The target is VapC, a bacterial ribonuclease; the sequence used may be a single domain of it. The binding site is a mostly helical surface where hydrophobic patches lie among charged and polar side chains.

Target sequence: MKYMLDTNICVYLIKKKPENVLINLHSNMGDSVAISAITLAELIHGVEASAYPQKNALALNQFLSIVDILPFDDEAAAEYGKICATLRRRGTPIGAMDMLIAAHAKAKGLIIVTNNVREFERIEGLGLENWVSA

Starting 94-residue minibinder: SDDDDAGSLMNYFFNNGGIGDVDSFSDDEKYKILLIYYELFVKKKLRDDGIKKLDEEIAKRYQKQFVEQFSNFNLSEDDMNEIFSLVYDKLISQ

In silico complex, binder last:
């Protein structure tokens, strides 16, 4: 397992646009790809709040069949505490959900796939890739 | 920001009818999407089942059968996973 997808990348894969995100996932299919249970919670919230929850649940389930879902465990919680304290001391906070996802990826030694590199690069020792750019 | 990201997801779901009902794809786009999803599904399923290798000739044959089964598939309405599971079960029973 090499990659953890952030929530925005998951949305692109679910809607199947832009095409280059799906192509990049396929090119890396030799490695397993994960999402955090935190990301799953955000996606389920989006589905339940949508105009067409049944259709959107079908699309979500299609996407969930191709990724591993990792529980947010005590190792992820320990990394979150360290990251949160460090960013607060620097005065450079990031979004709460992004911080949880980043901590999870770091605890598992996974590379975050995101199109929001500017936010995640504030976290030291975190590998990042952007699959949206050509 | 977090608020903008949450609002963007809500805008997508509301304005486009949801994740799975975004556009009519061309036949070529539909085929490409379904094949990629199928290959990703099989790779994950083999890993979950502890199967390290498949015979490439068998895999190519079932890929062809996949295309035939998905000729009338609707990306927004049909259950991709039901068909993938049936094709996968035939693949591993060889």
């Amino acid at each position: 397992m090499k990659y953890m997808l952030d929530t925005n990348i998951c949305v692109y894969l679910i809607k199947k646009k832009p095409e280059n995100v799906l192509i990049n996932l396929h090119s890396n299919m030799g490695d397993s790809v994960a999402i955090s249970a935190i990301t799953l919670a955000e996606l389920i919230h989006g589905v339940e709040a949508s105009a067409y929850p049944q259709k959107n649940a079908l699309a979500l389930n299609q996407f969930l069949s191709i990724v591993d879902i990792l529980p947010f465990d005590d190792e992820a919680a320990a990394e979150y505490g360290k990251i949160c304290a460090t960013l607060r001391r620097r005065g450079t906070p990031i979004g709460a959900m992004d911080m949880l996802i980043a901590a999870h990826a770091k605890a598992k030694g996974l590379i975050i796939v995101t199109n929001n590199v500017r936010e995640f690069e504030r976290i030291e020792g975190l590998g990042l890739e952007n699959w949206v750019s050509a | 920001s977090d608020d903008d990201d949450a609002g963007s997801l809500m805008n997508y779901f509301f304005n486009n009818g949801g994740i799975g009902d975004v556009d009519s794809f061309s036949d070529d786009e539909k085929y490409k999407i379904l094949l990629i999803y199928y290959e990703l599904f099989v790779k994950k399923k083999l890993r979950d089942d502890g199967i390290k290798k498949l015979d490439e000739e068998i895999a190519k044959r079932y890929q062809k059968q996949f295309v035939e089964q998905f000729s009338n598939f609707n990306l927004s309405e049909d259950d991709m996973n039901e068909i993938f599971s049936l094709v996968y079960d035939k693949l591993i029973s060889q």

In the starting design, binder helix 2 lies across target L22, L25, M29 and I66, helix 1 reaches target V11 and I14, and the loop between them meets target lysines. All structures and outcomes here are computed, with a predicted interface score rather than an experiment deciding each comparison.

Step 1, D23Q, leaves the score about level with the start, which remains the running best. Neither side chain holds a steady target contact from this loop position. Small shifts appear elsewhere, including a hydrogen bond from binder R47 to target S32, with no net benefit.

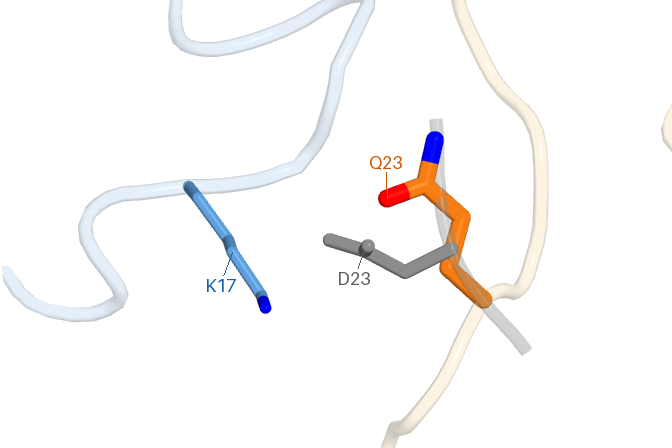
D23Q near target K17, with the old side chain gray, the new one orange and target residues blue. In every panel, a dashed line is a polar contact in that particular model; the text counts only contacts that most of the models share.

Step 2, L40T, gives a far poorer predicted binder. The helix 2 leucine rests against target L25, M29 and I66, and with threonine there the binder cannot be placed reliably. A shorter, partly polar side chain probably covers this hydrophobic patch badly.

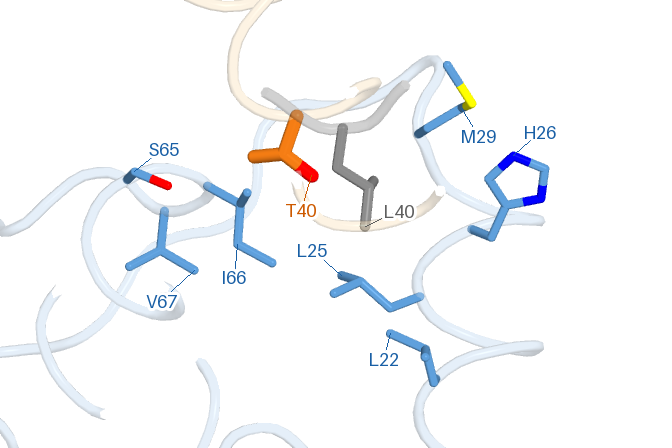
L40T laid onto the earlier pose, with target L25, M29 and I66.

In step 3, G18Y/D79T is far inferior by the score. Binder G18 in helix 1 only grazes target N56, while D79 in helix 4 lies against target L58. The variant has no dependable pose, and the effect of added bulk at 18 cannot be separated from that of lost charge at 79.

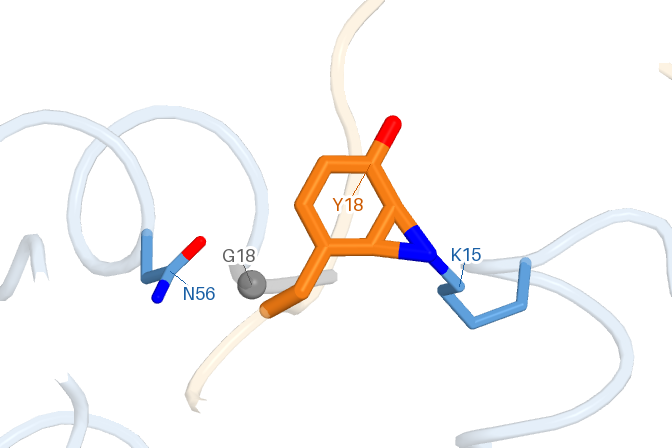
G18Y with target K15 and N56.

Step 4 tries F13W/Y37H, a much poorer predicted binder. Binder F13 in helix 1 just brushes target N56, but Y37 in helix 2 contacts target K16, L22, Q62 and I66 and hydrogen-bonds to the L13 backbone. A smaller, more polar ring may fill that site poorly, though the new pose is uncertain and the tryptophan could also be responsible.

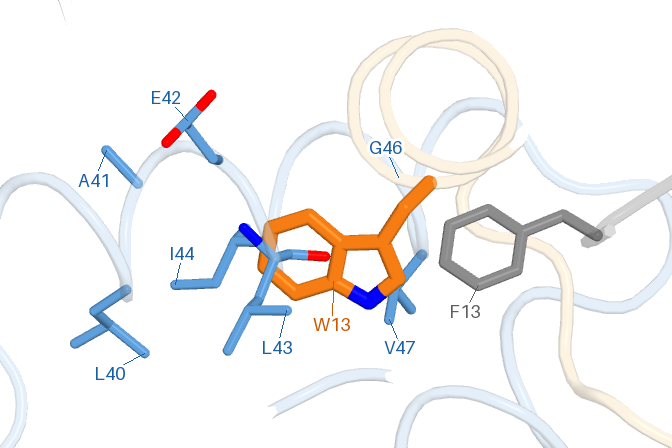
F13W laid onto the earlier pose, near target E42, L43 and G46.

Y37K/E77M, step 5, is also far inferior by the score. It replaces the ring at binder position 37 with a flexible, charged chain and alters a helix 4 residue that hardly reaches target K55 and L58. No reliable pose results. Position 37 is the likelier cause given its contacts, but neither mutation is isolated.

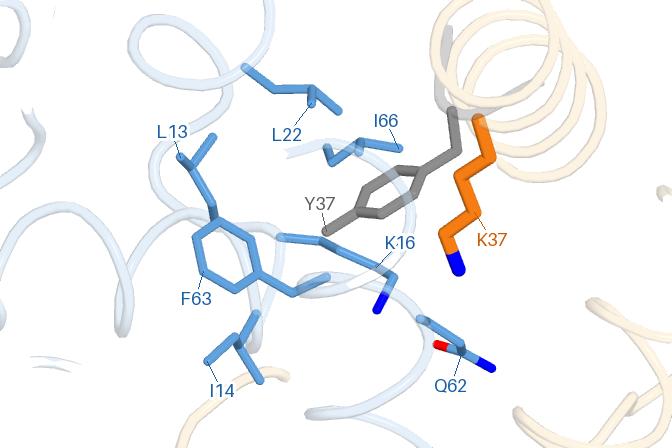
Y37K laid onto the earlier pose, among target K16, L22, Q62 and I66.

Step 6, D21Q, makes a poorer predicted binder. The loop aspartate forms a salt bridge with target K55, which neutral glutamine cannot do, and the variant's placement is uncertain. The negative charge appears useful here.

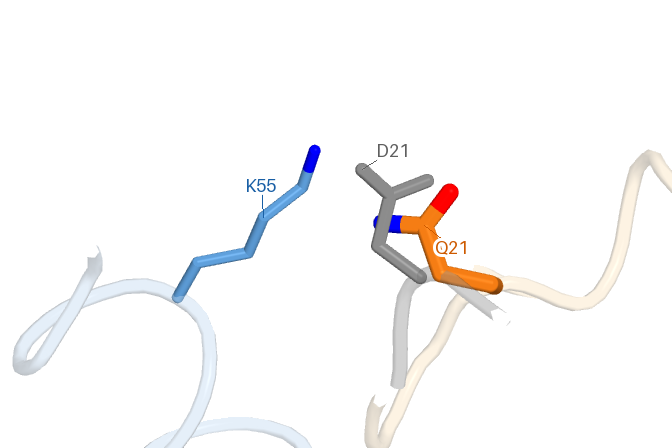
D21Q with target K55.

Step 7, F13Y, is superior by the score and becomes the running best. Where phenylalanine only skims target N56, tyrosine lies against target V11, Y12 and K15, and neighboring binder F14 gains contact with target I14. The hydroxyl may suit this partly polar surface, or the gain may reflect a broader reseating of helix 1.

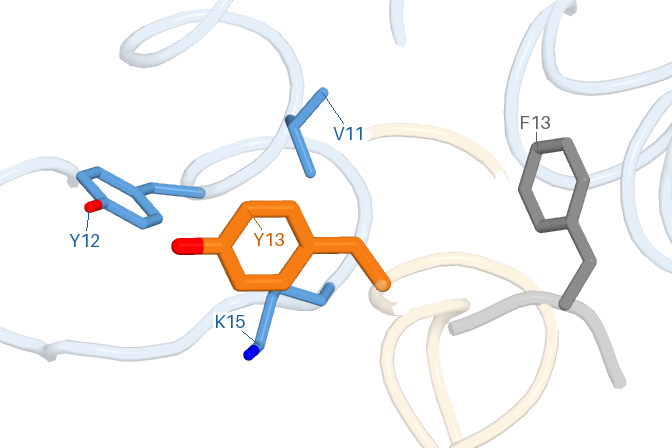
F13Y with target V11, Y12 and K15, the old binder laid onto the new pose.

With Q69R in step 8, the design is a far poorer predicted binder than the running best. The helix 3 glutamine hydrogen-bonds to the backbone of target N61 and sits against Q62, to which its own backbone also bonds. Arginine may be too long or too charged for this close fit, though there is no trustworthy pose to check.

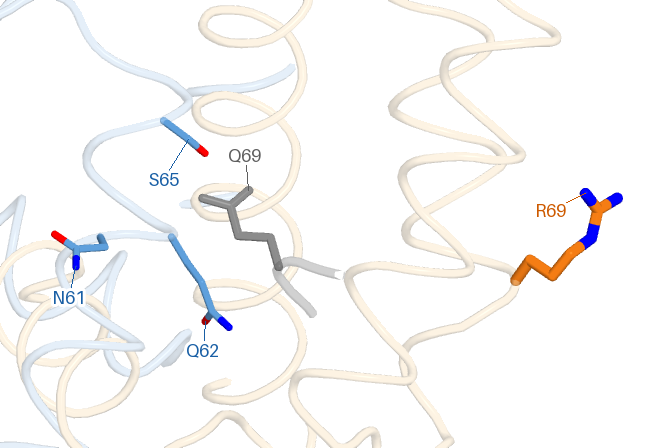
Q69R laid onto the earlier pose, with target N61, Q62 and S65.

Step 9, F70D, is greatly inferior by the score. This helix 3 phenylalanine leans on target Q62, and the aspartate variant finds no settled pose. Exchanging a large ring for a small charged group probably removes packing and may also disturb the binder's fold.

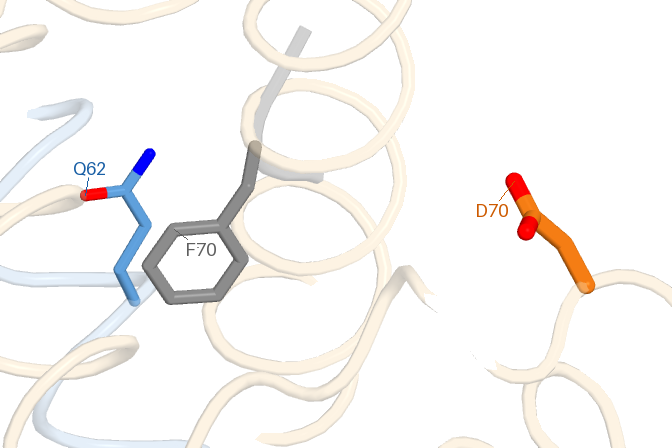
F70D laid onto the earlier pose, beside target Q62.

Step 10 brings L40V, a much poorer predicted binder. The leucine's fit against target L25, M29 and I66 again gives way to an uncertain pose. Since valine is nonpolar, polarity alone cannot explain both results at this position. Valine and threonine are both short and beta-branched, so leucine's reach or its greater preference for helices likely matters.

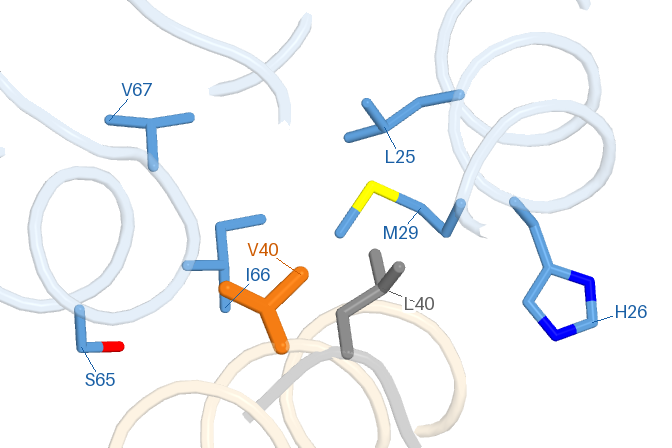
L40V laid onto the earlier pose, facing target L25, M29 and I66.

K44I, in step 11, scores about the same and is not kept. The helix 2 lysine runs along target S65, I66, V67 and D68, whereas isoleucine meets only I66. Elsewhere, binder I19 gains a backbone hydrogen bond to target N56 and binder N72 reaches target L58, while binder F14 leaves target I14. The lysine's wider contact seems dispensable, or is offset by these shifts.

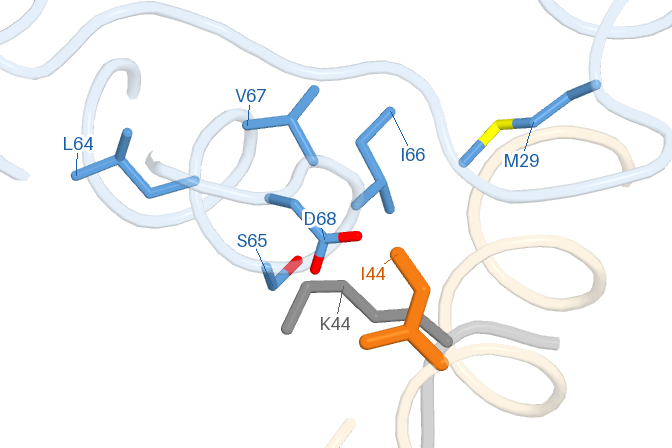
K44I with target S65, I66, V67 and D68.

Step 12, G18D, is a comparable predicted binder, so the running best stands. Glycine has no steady contact in this design, and aspartate only grazes target K15. A new salt bridge between binder E77 and target K55 brings no evident advantage. Position 18 therefore need not be glycine.

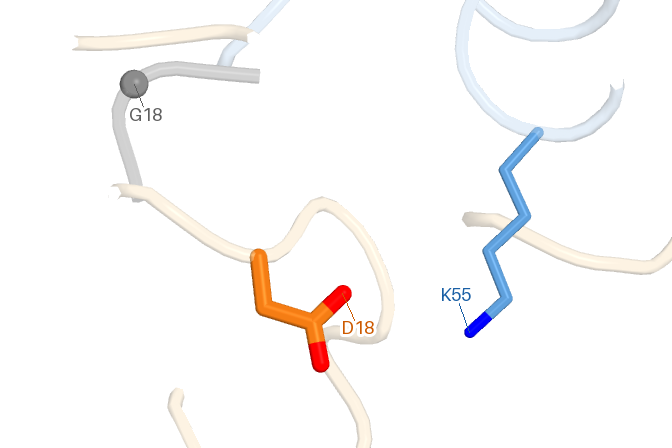
G18D with target K55, the old binder laid onto the new pose.

In step 13, S24W proves inferior by the score. Both serine and tryptophan make only glancing contact with target K17 from the binder's loop, and binder Y37 gains contact with target Q62. These contacts do not explain the decline.

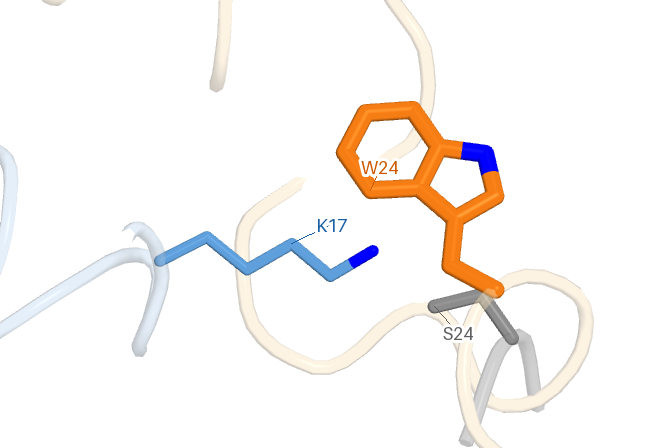
S24W beside target K17.

Step 14, Y37F, yields a far better predicted binder and joins F13Y in the running best. The ring stays against target K16, L22 and I66 but loses its hydrogen bond to the L13 backbone. Binder N72 picks up target L58, and binder I33 loses target L22. Burying the hydroxyl may cost more than its hydrogen bond repays. A preference for a nonpolar ring would also fit the histidine and lysine variants.

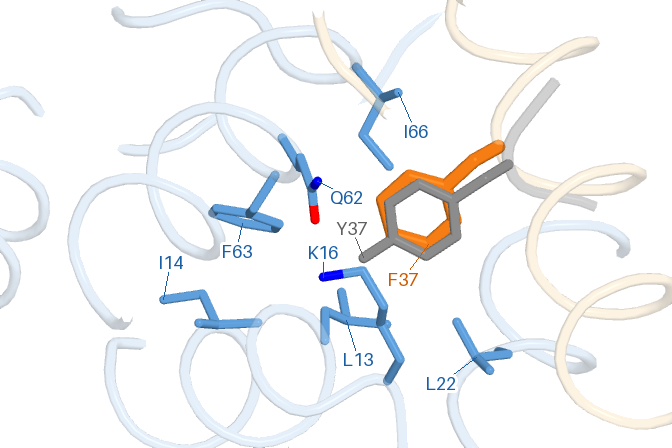
Y37F among target L13, K16, L22 and I66.

N15L, step 15, is inferior by the score. The helix 1 asparagine touches target S50 and hydrogen-bonds to the backbone of A51. Leucine contacts target A49 instead, and binder M10 loses target L43. The amide probably helps position this helix through a bond that leucine's side chain cannot make.

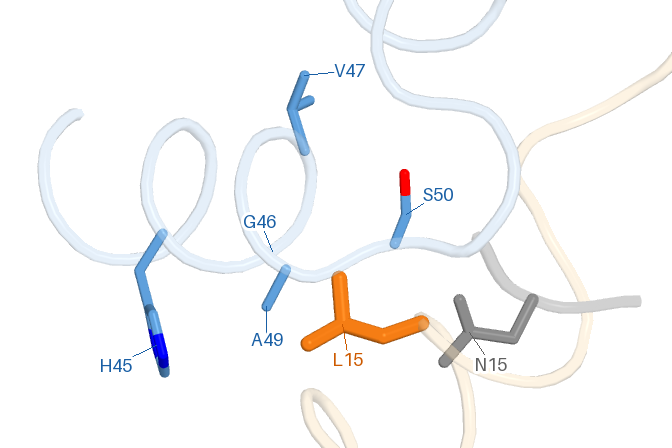
N15L with target A49 and S50, the old binder laid onto the new pose.

Step 16, Y13F/N72D, is roughly equal by the score and is not carried forward. Phenylalanine at 13 keeps target V11 but gives up Y12 and K15. In helix 3, aspartate at 72 preserves the contact with target L58 and the hydrogen bond to Q62. Either the tyrosine matters less in this background or N72D compensates for its loss.

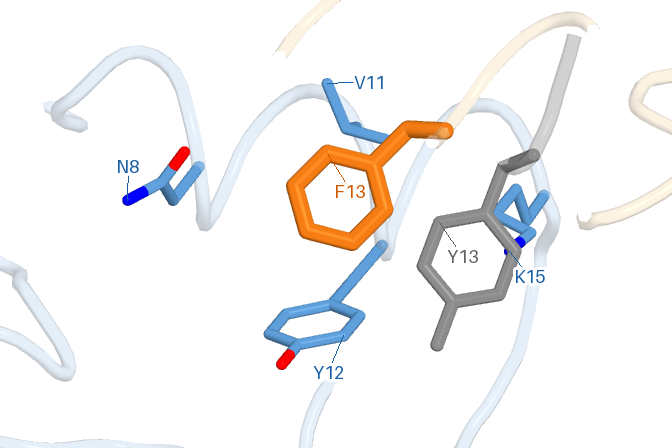
Y13F with target N8, V11, Y12 and K15.

Step 17, I19D/Q69L, is a better predicted binder, and both mutations enter the running best. In helix 1, position 19 goes from brushing target K15 to having no steady contact. Leucine at 69 trades the hydrogen bond to target N61 for packing against N61 and Q62, while keeping the backbone bond to Q62. Binder F25 loses target K17. The leucine's packing is a plausible source of the gain, but neither mutation is tested alone.

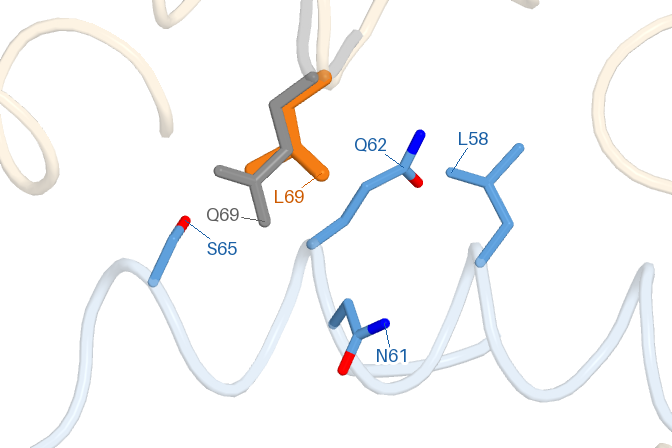
Q69L with target L58, N61, Q62 and S65.

The best design overall is F13Y/I19D/Y37F/Q69L, a far better predicted binder than the start, with a confidently modelled interface.

Its sequence: SDDDDAGSLMNYYFNNGGDGDVDSFSDDEKYKILLIFYELFVKKKLRDDGIKKLDEEIAKRYQKQFVELFSNFNLSEDDMNEIFSLVYDKLISQ

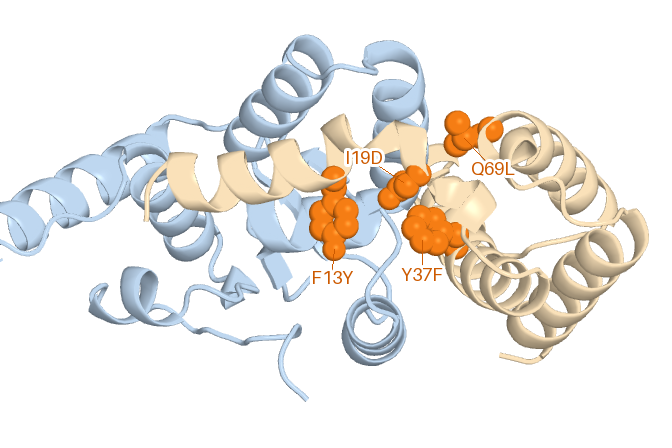
The final complex, with the target pale blue, the binder pale orange and side chains that differ from the start as orange spheres.

The predictions favor a nonpolar center on binder helix 2: phenylalanine at 37 against target K16 and I66, and leucine at 40 against target L25, M29 and I66. On helix 3 they favor phenylalanine at 70 and an uncharged residue at 69 around target Q62, with leucine doing best when accompanied by I19D. On helix 1 they favor an aromatic residue at 13 over target V11, with tyrosine ahead of phenylalanine in the only direct comparison. Two polar binder residues are worth keeping: N15, which bonds to the target backbone, and D21, which pairs with target K55 at the start and K15 in the final model. Binder positions 18, 23 and 44 each tolerate at least one substitution. The predictions argue against short beta-branched residues at 40, arginine at 69, aspartate at 70, tryptophan at 24 and, less directly, polar or charged replacements for the ring at 37.